Side-chain replacements in a nanobody against TipA

The target is the HTH-type transcriptional activator TipA from Actinomycetes.

Target sequence: MENKPMRIGQVAERTELSIKTIRHYDDVGLVTPSERSGGGFRLYTESDVERLLVIRRMKPLGFTLDEMKQLLESLSILADDAADPLSRTTATEFISACHTRAEDSCNHLRKQLAYAEELTAVLAAPISAEFPAQLRP

Starting nanobody, numbered sequentially along the chain: QVQLVEYGGGSVQAGGYLRLSCVASGSTFLLGAMGWYRQAPGKERELVASISLYGYTDYADSVKGRFTISRDNAKNTVYLQMNSLKPEDTAVYYCAARRLFRESQAYWGQGTQVTVSS

Structure prediction before any mutation:
């Protein structure tokens, strides 16, 4: 696998997050870059981008900063073969609760999308008809 | 532990195609990036293609436009469609994977032989 460090501009491009948002997530400890260059520039790994992409999907579903932090921690615990059984159980329960909330939020967003599509169809109706054909040969 | 098993290797004439698959199995956990490496006799192992969890792909220059990597996260499976095969593509192809959020843990398959005849 490639594990090339990325500067914040490349990360913004990969994640569709603004540089300001990515920097904010570092400042609040949600996603901290794995390395710093000799000049102090933030250097992100593919794993850091993976964390940001999880966050990018959680925020539209209404998760808070603390809930996003806890989900990232829970996923990290389940990725760790050495995690103790109580930590795994706690992580699994939290992820299950997040899944239920995510499903509910997705259902709400589907309804909002359906309403938006109804309006879009109304606005595409032929009331925007063109000029009469005498303007053509 | 995670085991990676490659399928789909074999012999084919130049200009032909093969589709490799790699199935991850073991204890339930999240995999991150997956990919394919190859090693020809007398050469170092080289990256052929990789795919991130959310579908970001990277390819070696020698295979761009001919090979396509894809993945099915529900099946923990990664695929390599190899088109317009050349004798230079002859190698042992290895599947590789990392755990989600873990940089230092890589898993390797045993490899599958791909042979392309003139």
């Amino acid at each position: 696998m490639e594990n090339k460090p990325m500067r914040i501009g490349q990360v913004a491009e990969r994640t569709e997050l603004s540089i300001k948002t990515i920097r904010h997530y570092d400042d609040v400890g949600l996603v901290t870059p794995s390395e710093r260059s000799g000049g102090g520039f933030r250097l992100y790994t593919e794993s850091d981008v993976e964390r940001l992409l999880v966050i990018r999907r959680m925020k539209p579903l209404g998760f808070t900063l603390d809930e996003m932090k806890q989900l990232l921690e829970s996923l990290s615990i389940l990725a760790d073969d050495a995690a103790d059984p109580l930590s795994r159980t706690t992580a699994t329960e939290f992820i299950s609760a997040c899944h239920t909330r995510a499903e509910d939020s997705c259902n709400h967003l589907r309804k909002q999308l359906a309403y938006a599509e109804e309006l879009t169809a109304v606005l595409a109706a032929p009331i925007s008809a063109e000029f009469p054909a005498q303007l053509r040969p | 532990q995670v085991q990676l098993v490659e399928y789909g290797g074999g012999s084919v004439q130049a200009g032909g195609y093969l589709r490799l698959s790699c199935v991850a199995s073991g204890s339930t956990f999240l995999l991150g990036a997956m990919g394919w490496y190859r090693q020809a006799p007398g050469k170092e192992r080289e990256l052929v293609a990789s795919i991130s969890l959310y579908g970001y792909t990277d390819y070696a220059d020698s295979v761009k436009g001919r090979f396509t990597i894809s993945r099915d996260n529900a099946k923990n499976t990664v695929y390599l469609q190899m088109n317009s095969l050349k004798p230079e593509d002859t190698a042992v192809y290895y599947c590789a994977a990392r755990r989600l959020f873990r940089e230092s843990q890589a898993y390797w398959g045993q490899g599958t032989q791909v042979t392309v005849s003139s």

All structures and outcomes here come from computed predictions, not from measurements.

Round 1 makes the replacements Y54A, A96W and F101L in the binder. Y54 in CDR2 rests against target L53 and R57, while in CDR3, A96 grazes target M1 and F101 sits among target E50, R51, L72, L75 and S76. The variant shows greatly reduced predicted binding and is dropped. It has no reliable pose; removing two aromatic rings may be responsible, but so may adding the bulky tryptophan.

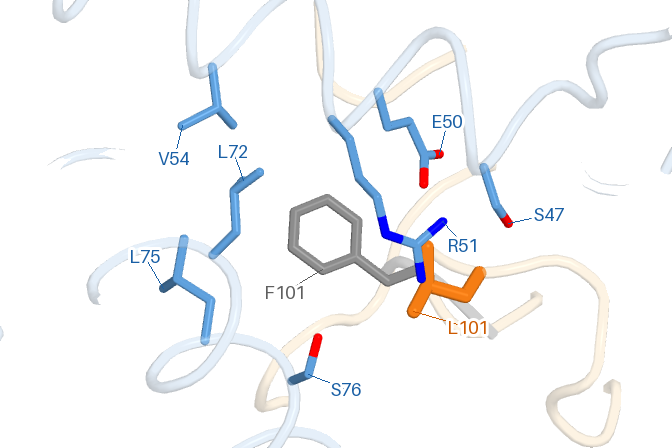
F101L is overlaid on the starting pose near target E50, R51 and L75, with the old side chain gray, the new one orange and target residues blue. Dashes in these pictures mark polar contacts in a single prediction; the text follows the consensus of the predictions, so the two can differ.

Round 2 tries R102H in CDR3, where the arginine forms a salt bridge with target D80. When introduced into this binder, R102H improves predicted binding, and the variant becomes the parent sequence for the next replacements. The histidine lies against target A79, and its backbone hydrogen-bonds to target S47. A compact ring may seat the loop better than the long arginine does.

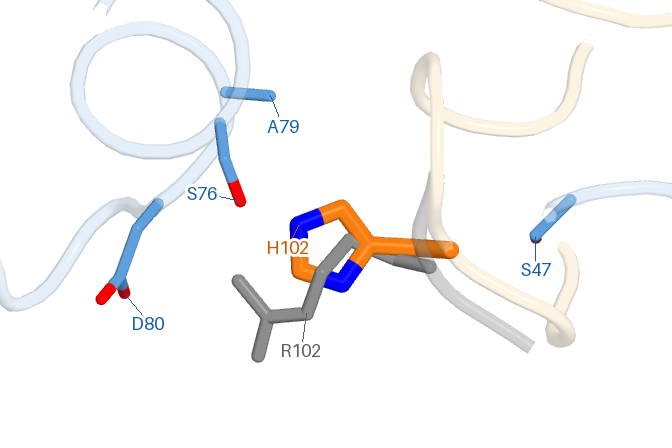
R102H is shown with target S47, S76, A79 and D80.

Round 3 tests F29Y in CDR1, whose phenylalanine leans on target L78. If it is applied, binding is expected to stay about flat, so F29 is kept. Tyrosine makes the same contact, suggesting that its hydroxyl adds little. Elsewhere, binder R98 loses a hydrogen bond to target S47.

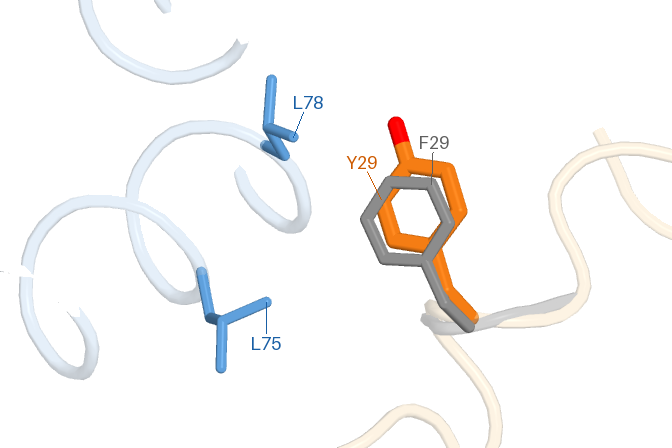
F29Y is shown beside target L75 and L78.

Round 4 makes F101Y, adding a hydroxyl to the ring surrounded by target E50, R51, V54, L72, L75 and S76. Computationally, this binder compares very unfavorably with the parent sequence and is discarded. No dependable pose emerges, but the partly hydrophobic pocket plausibly cannot accommodate a polar group at the ring's tip.

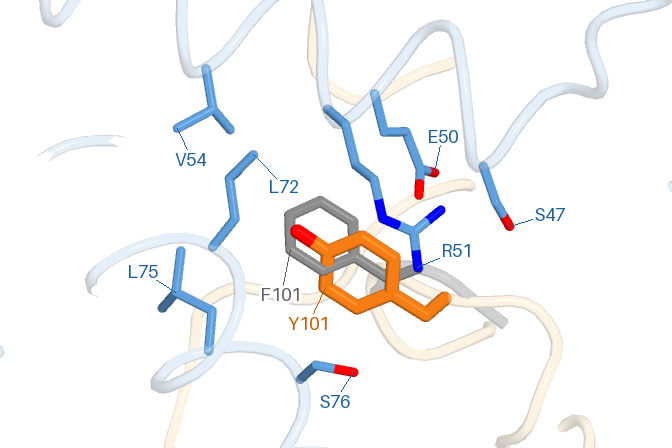
F101Y is overlaid on the parent pose among target V54, L72 and L75.

Round 5 introduces E103L in CDR3. The glutamate touches target N3 and hydrogen-bonds to target T45 and S47. Should this replacement be made, recognition is predicted to deteriorate sharply, so E103 stays. The variant cannot be placed with confidence, probably because a leucine side chain offers no hydrogen bonds to this polar patch.

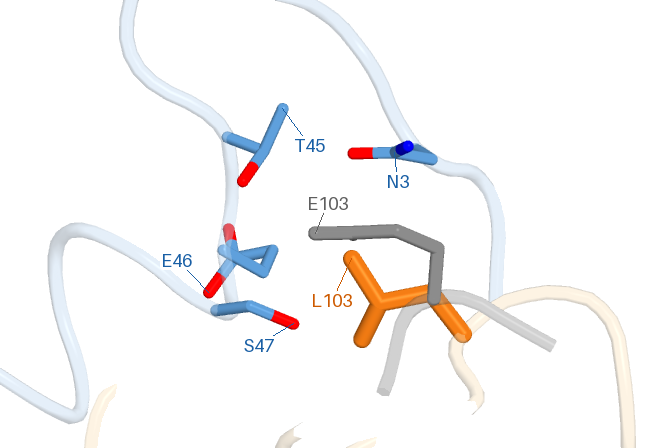
E103L is overlaid on the parent pose near target N3, T45 and S47.

Round 6 combines Y54F, Y56L and F101Y. In CDR2, Y54 contacts target L53 and R57 and Y56 contacts target R14, while F101 occupies its pocket. The variant shows much weaker predicted binding and is set aside without a trustworthy pose. F101Y alone does similar damage, so little can be learned about the other two replacements.

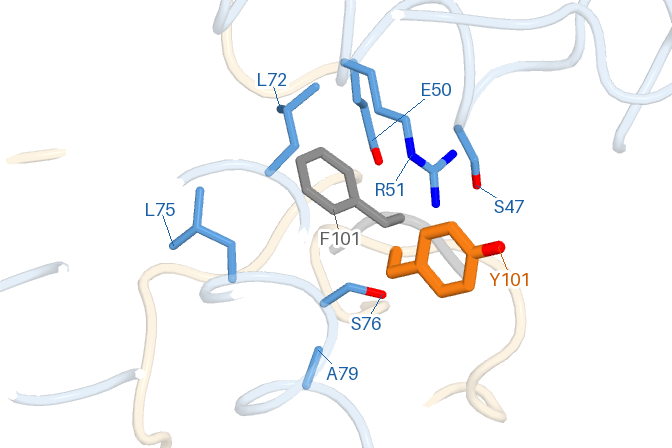
F101Y is overlaid on the parent pose near target E50, L75 and S76.

Round 7 brings together A33R, Y54F and R99K. A33 in CDR1 touches target M1, Y54 meets target L53 and R57, and R99 in CDR3 hydrogen-bonds to the backbone of target A79 and pairs with target D81. Together they improve modelled binding, and all three enter the parent sequence.

Binder R33 forms a salt bridge with target E46, despite the nearby positive charge of target R14. F54 adds contact with target V54, K99 keeps the bridge to target D81, and binder Y56 shifts from target R14 to L53. Both the new charge pair and the extra hydrophobic contact could help, but neither is tested alone.

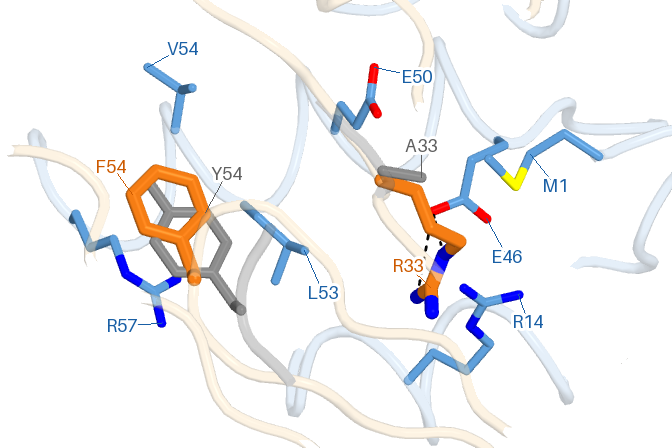
Y54F and A33R are shown with target R14, E46, L53, V54 and R57.

Round 8 makes F29K, L30W and F101G. In CDR1, F29 and L30 rest on target L78 and L75 respectively, and F101 also reaches L75 from its pocket. If these are applied, predicted binding goes down, so the parent sequence stands.

K29 finds no lasting partner, W30 touches target L75 and I95, and G101 makes only a backbone hydrogen bond to target S76. Binder L100 gains contact with target V54 and L75, perhaps partly filling in for the missing ring. The binder also loses salt bridges from R98 and K99, so the decline may have several causes.

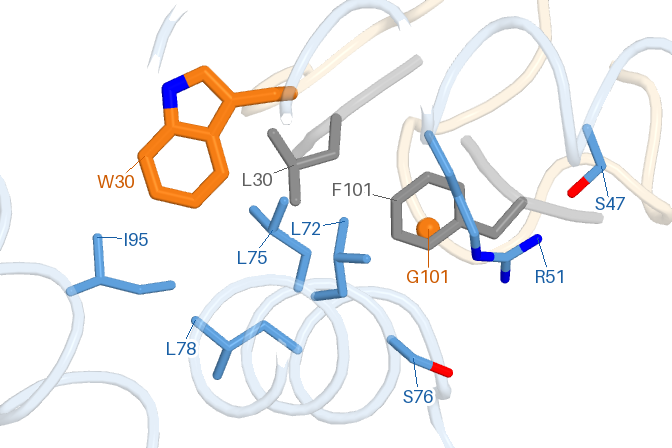
F101G and L30W are shown with target L72, L75, S76 and I95.

Round 9 combines F29K, L100D and F101L. F29 contacts target L78, L100 in CDR3 lies against target E50, and F101 fills its pocket. Computationally, the variant binds far less favorably than the parent sequence and is dropped. There is no reliable pose to inspect, though an aspartate near target E50 could add repulsion to the loss of hydrophobic contact.

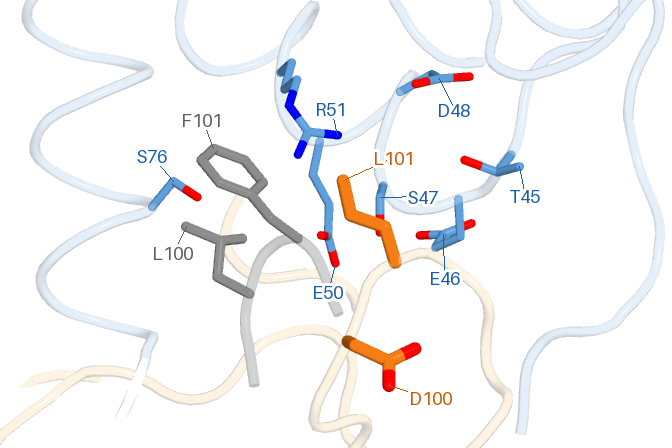
F101L and L100D are overlaid on the parent pose near target S47, E50 and R51.

Round 10 tries G32K, D58A and F101Y. G32 in CDR1 just brushes target E50, D58 in CDR2 has no consistent partner, and F101 is the pocket residue. Should these be made, recognition is expected to deteriorate greatly, and none is kept. The pose is uncertain, and F101Y could again be enough to explain the result.

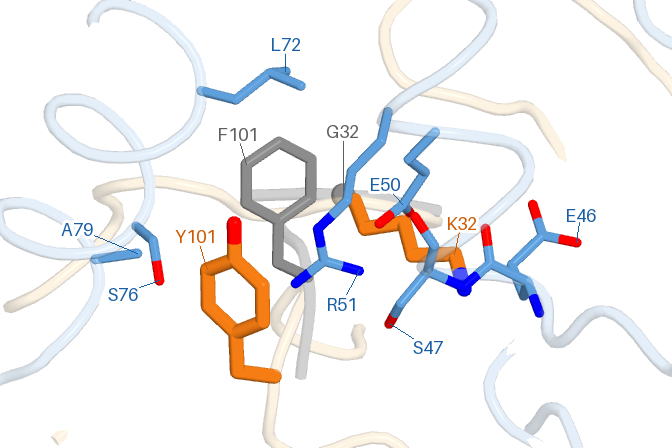
F101Y and G32K are overlaid on the parent pose near target E50, R51 and L72.

Round 11 makes L30G, removing the CDR1 side chain that rests on target L75. The variant shows improved predicted binding and becomes the parent sequence. G30 only skims target A79, but binder S27 gains a hydrogen bond to target D81, binder H102 gains one to the backbone of target S76, and binder R98 meets target M1. The benefit seems indirect, with glycine perhaps giving neighboring residues room to settle.

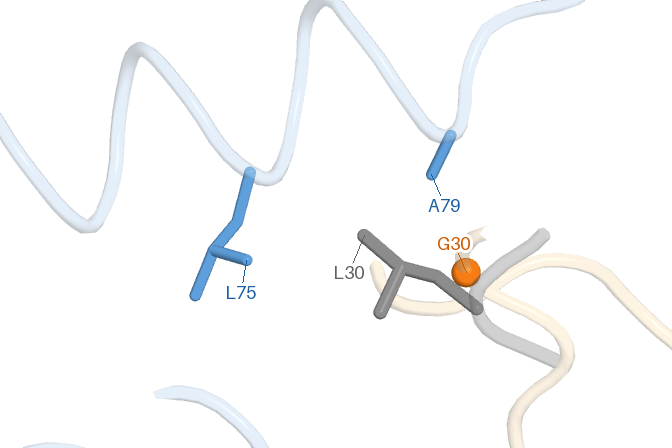
L30G is shown with target L75 and A79.

Round 12 introduces Y56F, R98N and F101W. Y56 touches target L53, R98 in CDR3 touches target M1 and forms a salt bridge with target E50, and F101 sits in its pocket. In this binder, the combination impairs modelled binding and is not carried forward.

F56 contacts target R14 as well as L53. W101 keeps the pocket contacts and hydrogen-bonds to target S76, so a larger ring can apparently fit. N98 cannot form the salt bridge, a plausible cost, although the three effects cannot be separated.

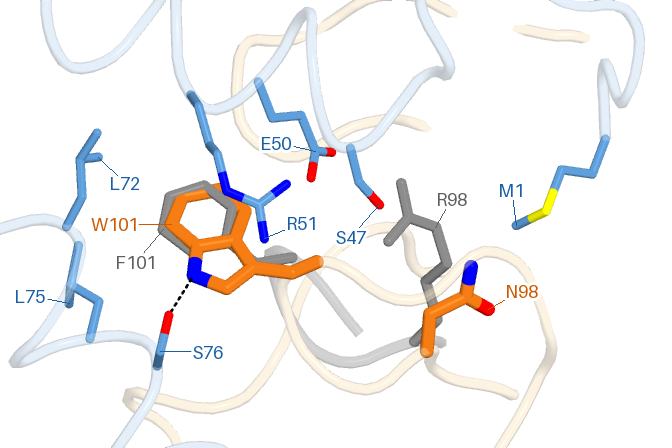
F101W and R98N are shown with target M1, E50, L75 and S76.

Round 13 tests G32V, at a CDR1 glycine that now makes no persistent contact with the target. If it is applied, predicted binding stays roughly level, and G32 remains. The valine hardly reaches target E50. Binder F29 gains contact with target A79 while binder F101 loses its backbone hydrogen bond to target E50, changes that may offset each other.

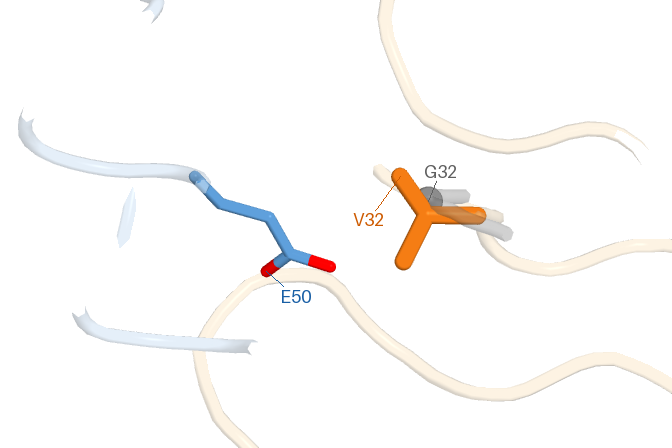
G32V is shown beside target E50.

Round 14 makes Q105S in CDR3, where the glutamine hydrogen-bonds to target D80 and the backbone of target D81. Computationally, this binder compares unfavorably with the parent sequence, so Q105 stays. Serine makes neither bond, probably because it is too short. The hydrogen bonds from binder S27 to target D81 and from binder H102 to target S76 also disappear.

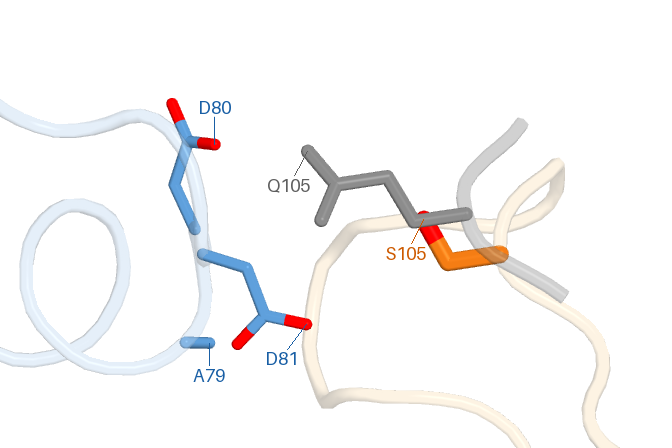
Q105S is shown with target A79, D80 and D81.

Round 15 tries R98D, reversing the charge of the residue that touches target M1 and pairs with target E50. With this replacement, recognition is predicted to deteriorate, and R98 is retained. Aspartate still touches M1, but the salt bridge is gone, as is the contact between binder L100 and target E50. Together with round 12, this suggests that a positive charge suits the position.

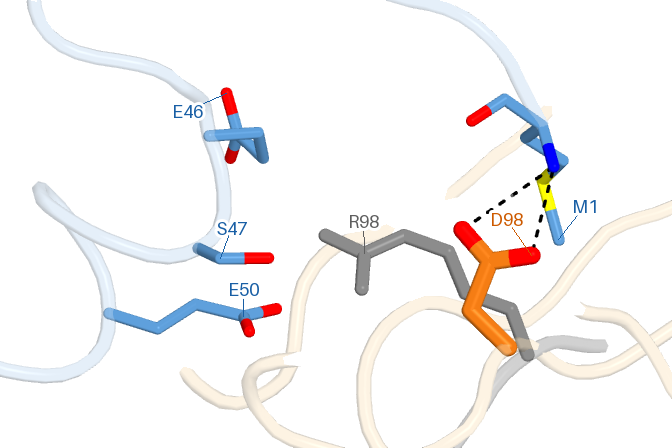
R98D is shown with target M1, E46, S47 and E50.

Round 16 introduces S50R in CDR2, where the serine has no stable target contact. The variant shows essentially unchanged predicted binding and is not adopted. Binder R50 pairs with target E46 close to target R14, while binder R33 moves its salt bridge from target E46 to E50. The new arginine seems largely to take over an existing role.

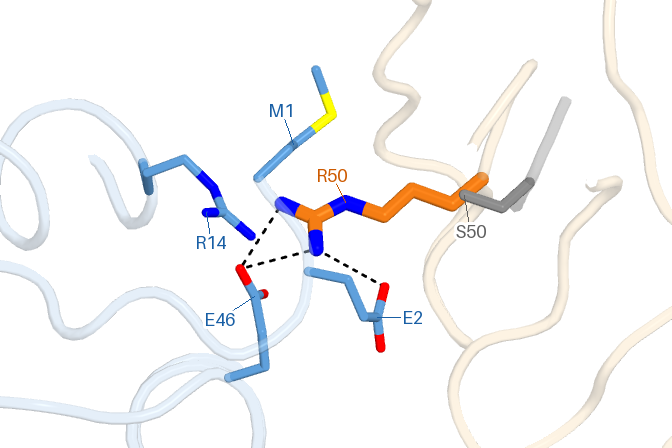
S50R is shown with target M1, E2, R14 and E46.

The best design is the parent sequence from round 11, carrying L30G, A33R, Y54F, R99K and R102H. It is predicted to bind far better than the starting nanobody, and its interface is modelled with confidence.

Final sequence: QVQLVEYGGGSVQAGGYLRLSCVASGSTFGLGRMGWYRQAPGKERELVASISLFGYTDYADSVKGRFTISRDNAKNTVYLQMNSLKPEDTAVYYCAARKLFHESQAYWGQGTQVTVSS

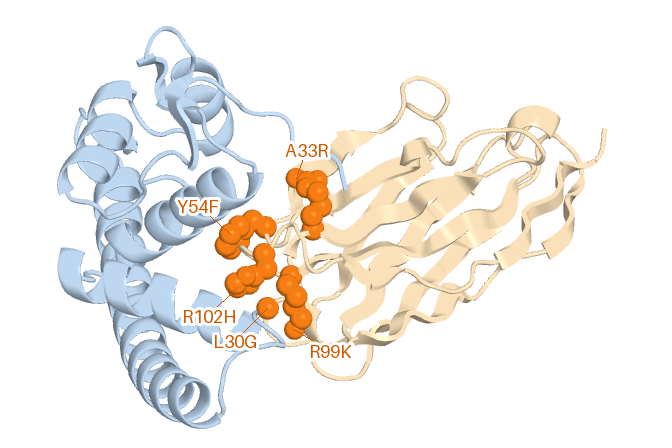
The final complex shows the target in pale blue and the binder in pale orange, with side chains that differ from the start as orange spheres.

The predictions favor an interface carried mainly by CDR3. They prefer phenylalanine at binder position 101, among target E50, R51, L72, L75 and S76, and glutamate at 103 for hydrogen bonds to target T45 and S47. Arginine at 98 suits target E50, histidine at 102 suits target S76 and A79, and glutamine at 105 has the reach for target D80 and D81. Glycine is preferred to leucine at binder position 30, and either phenylalanine or tyrosine at 29 covers target L78. Binder R33, F54 and K99 are favored as a group, placing positive charges at target E46 and D81 and a hydrophobic ring on target L53 and V54.

In the binder, the predictions argue most strongly against tyrosine at 101 and leucine at 103, and also against aspartate at 98 and serine at 105. Adding valine at 32 or arginine at 50 brings no clear computed gain.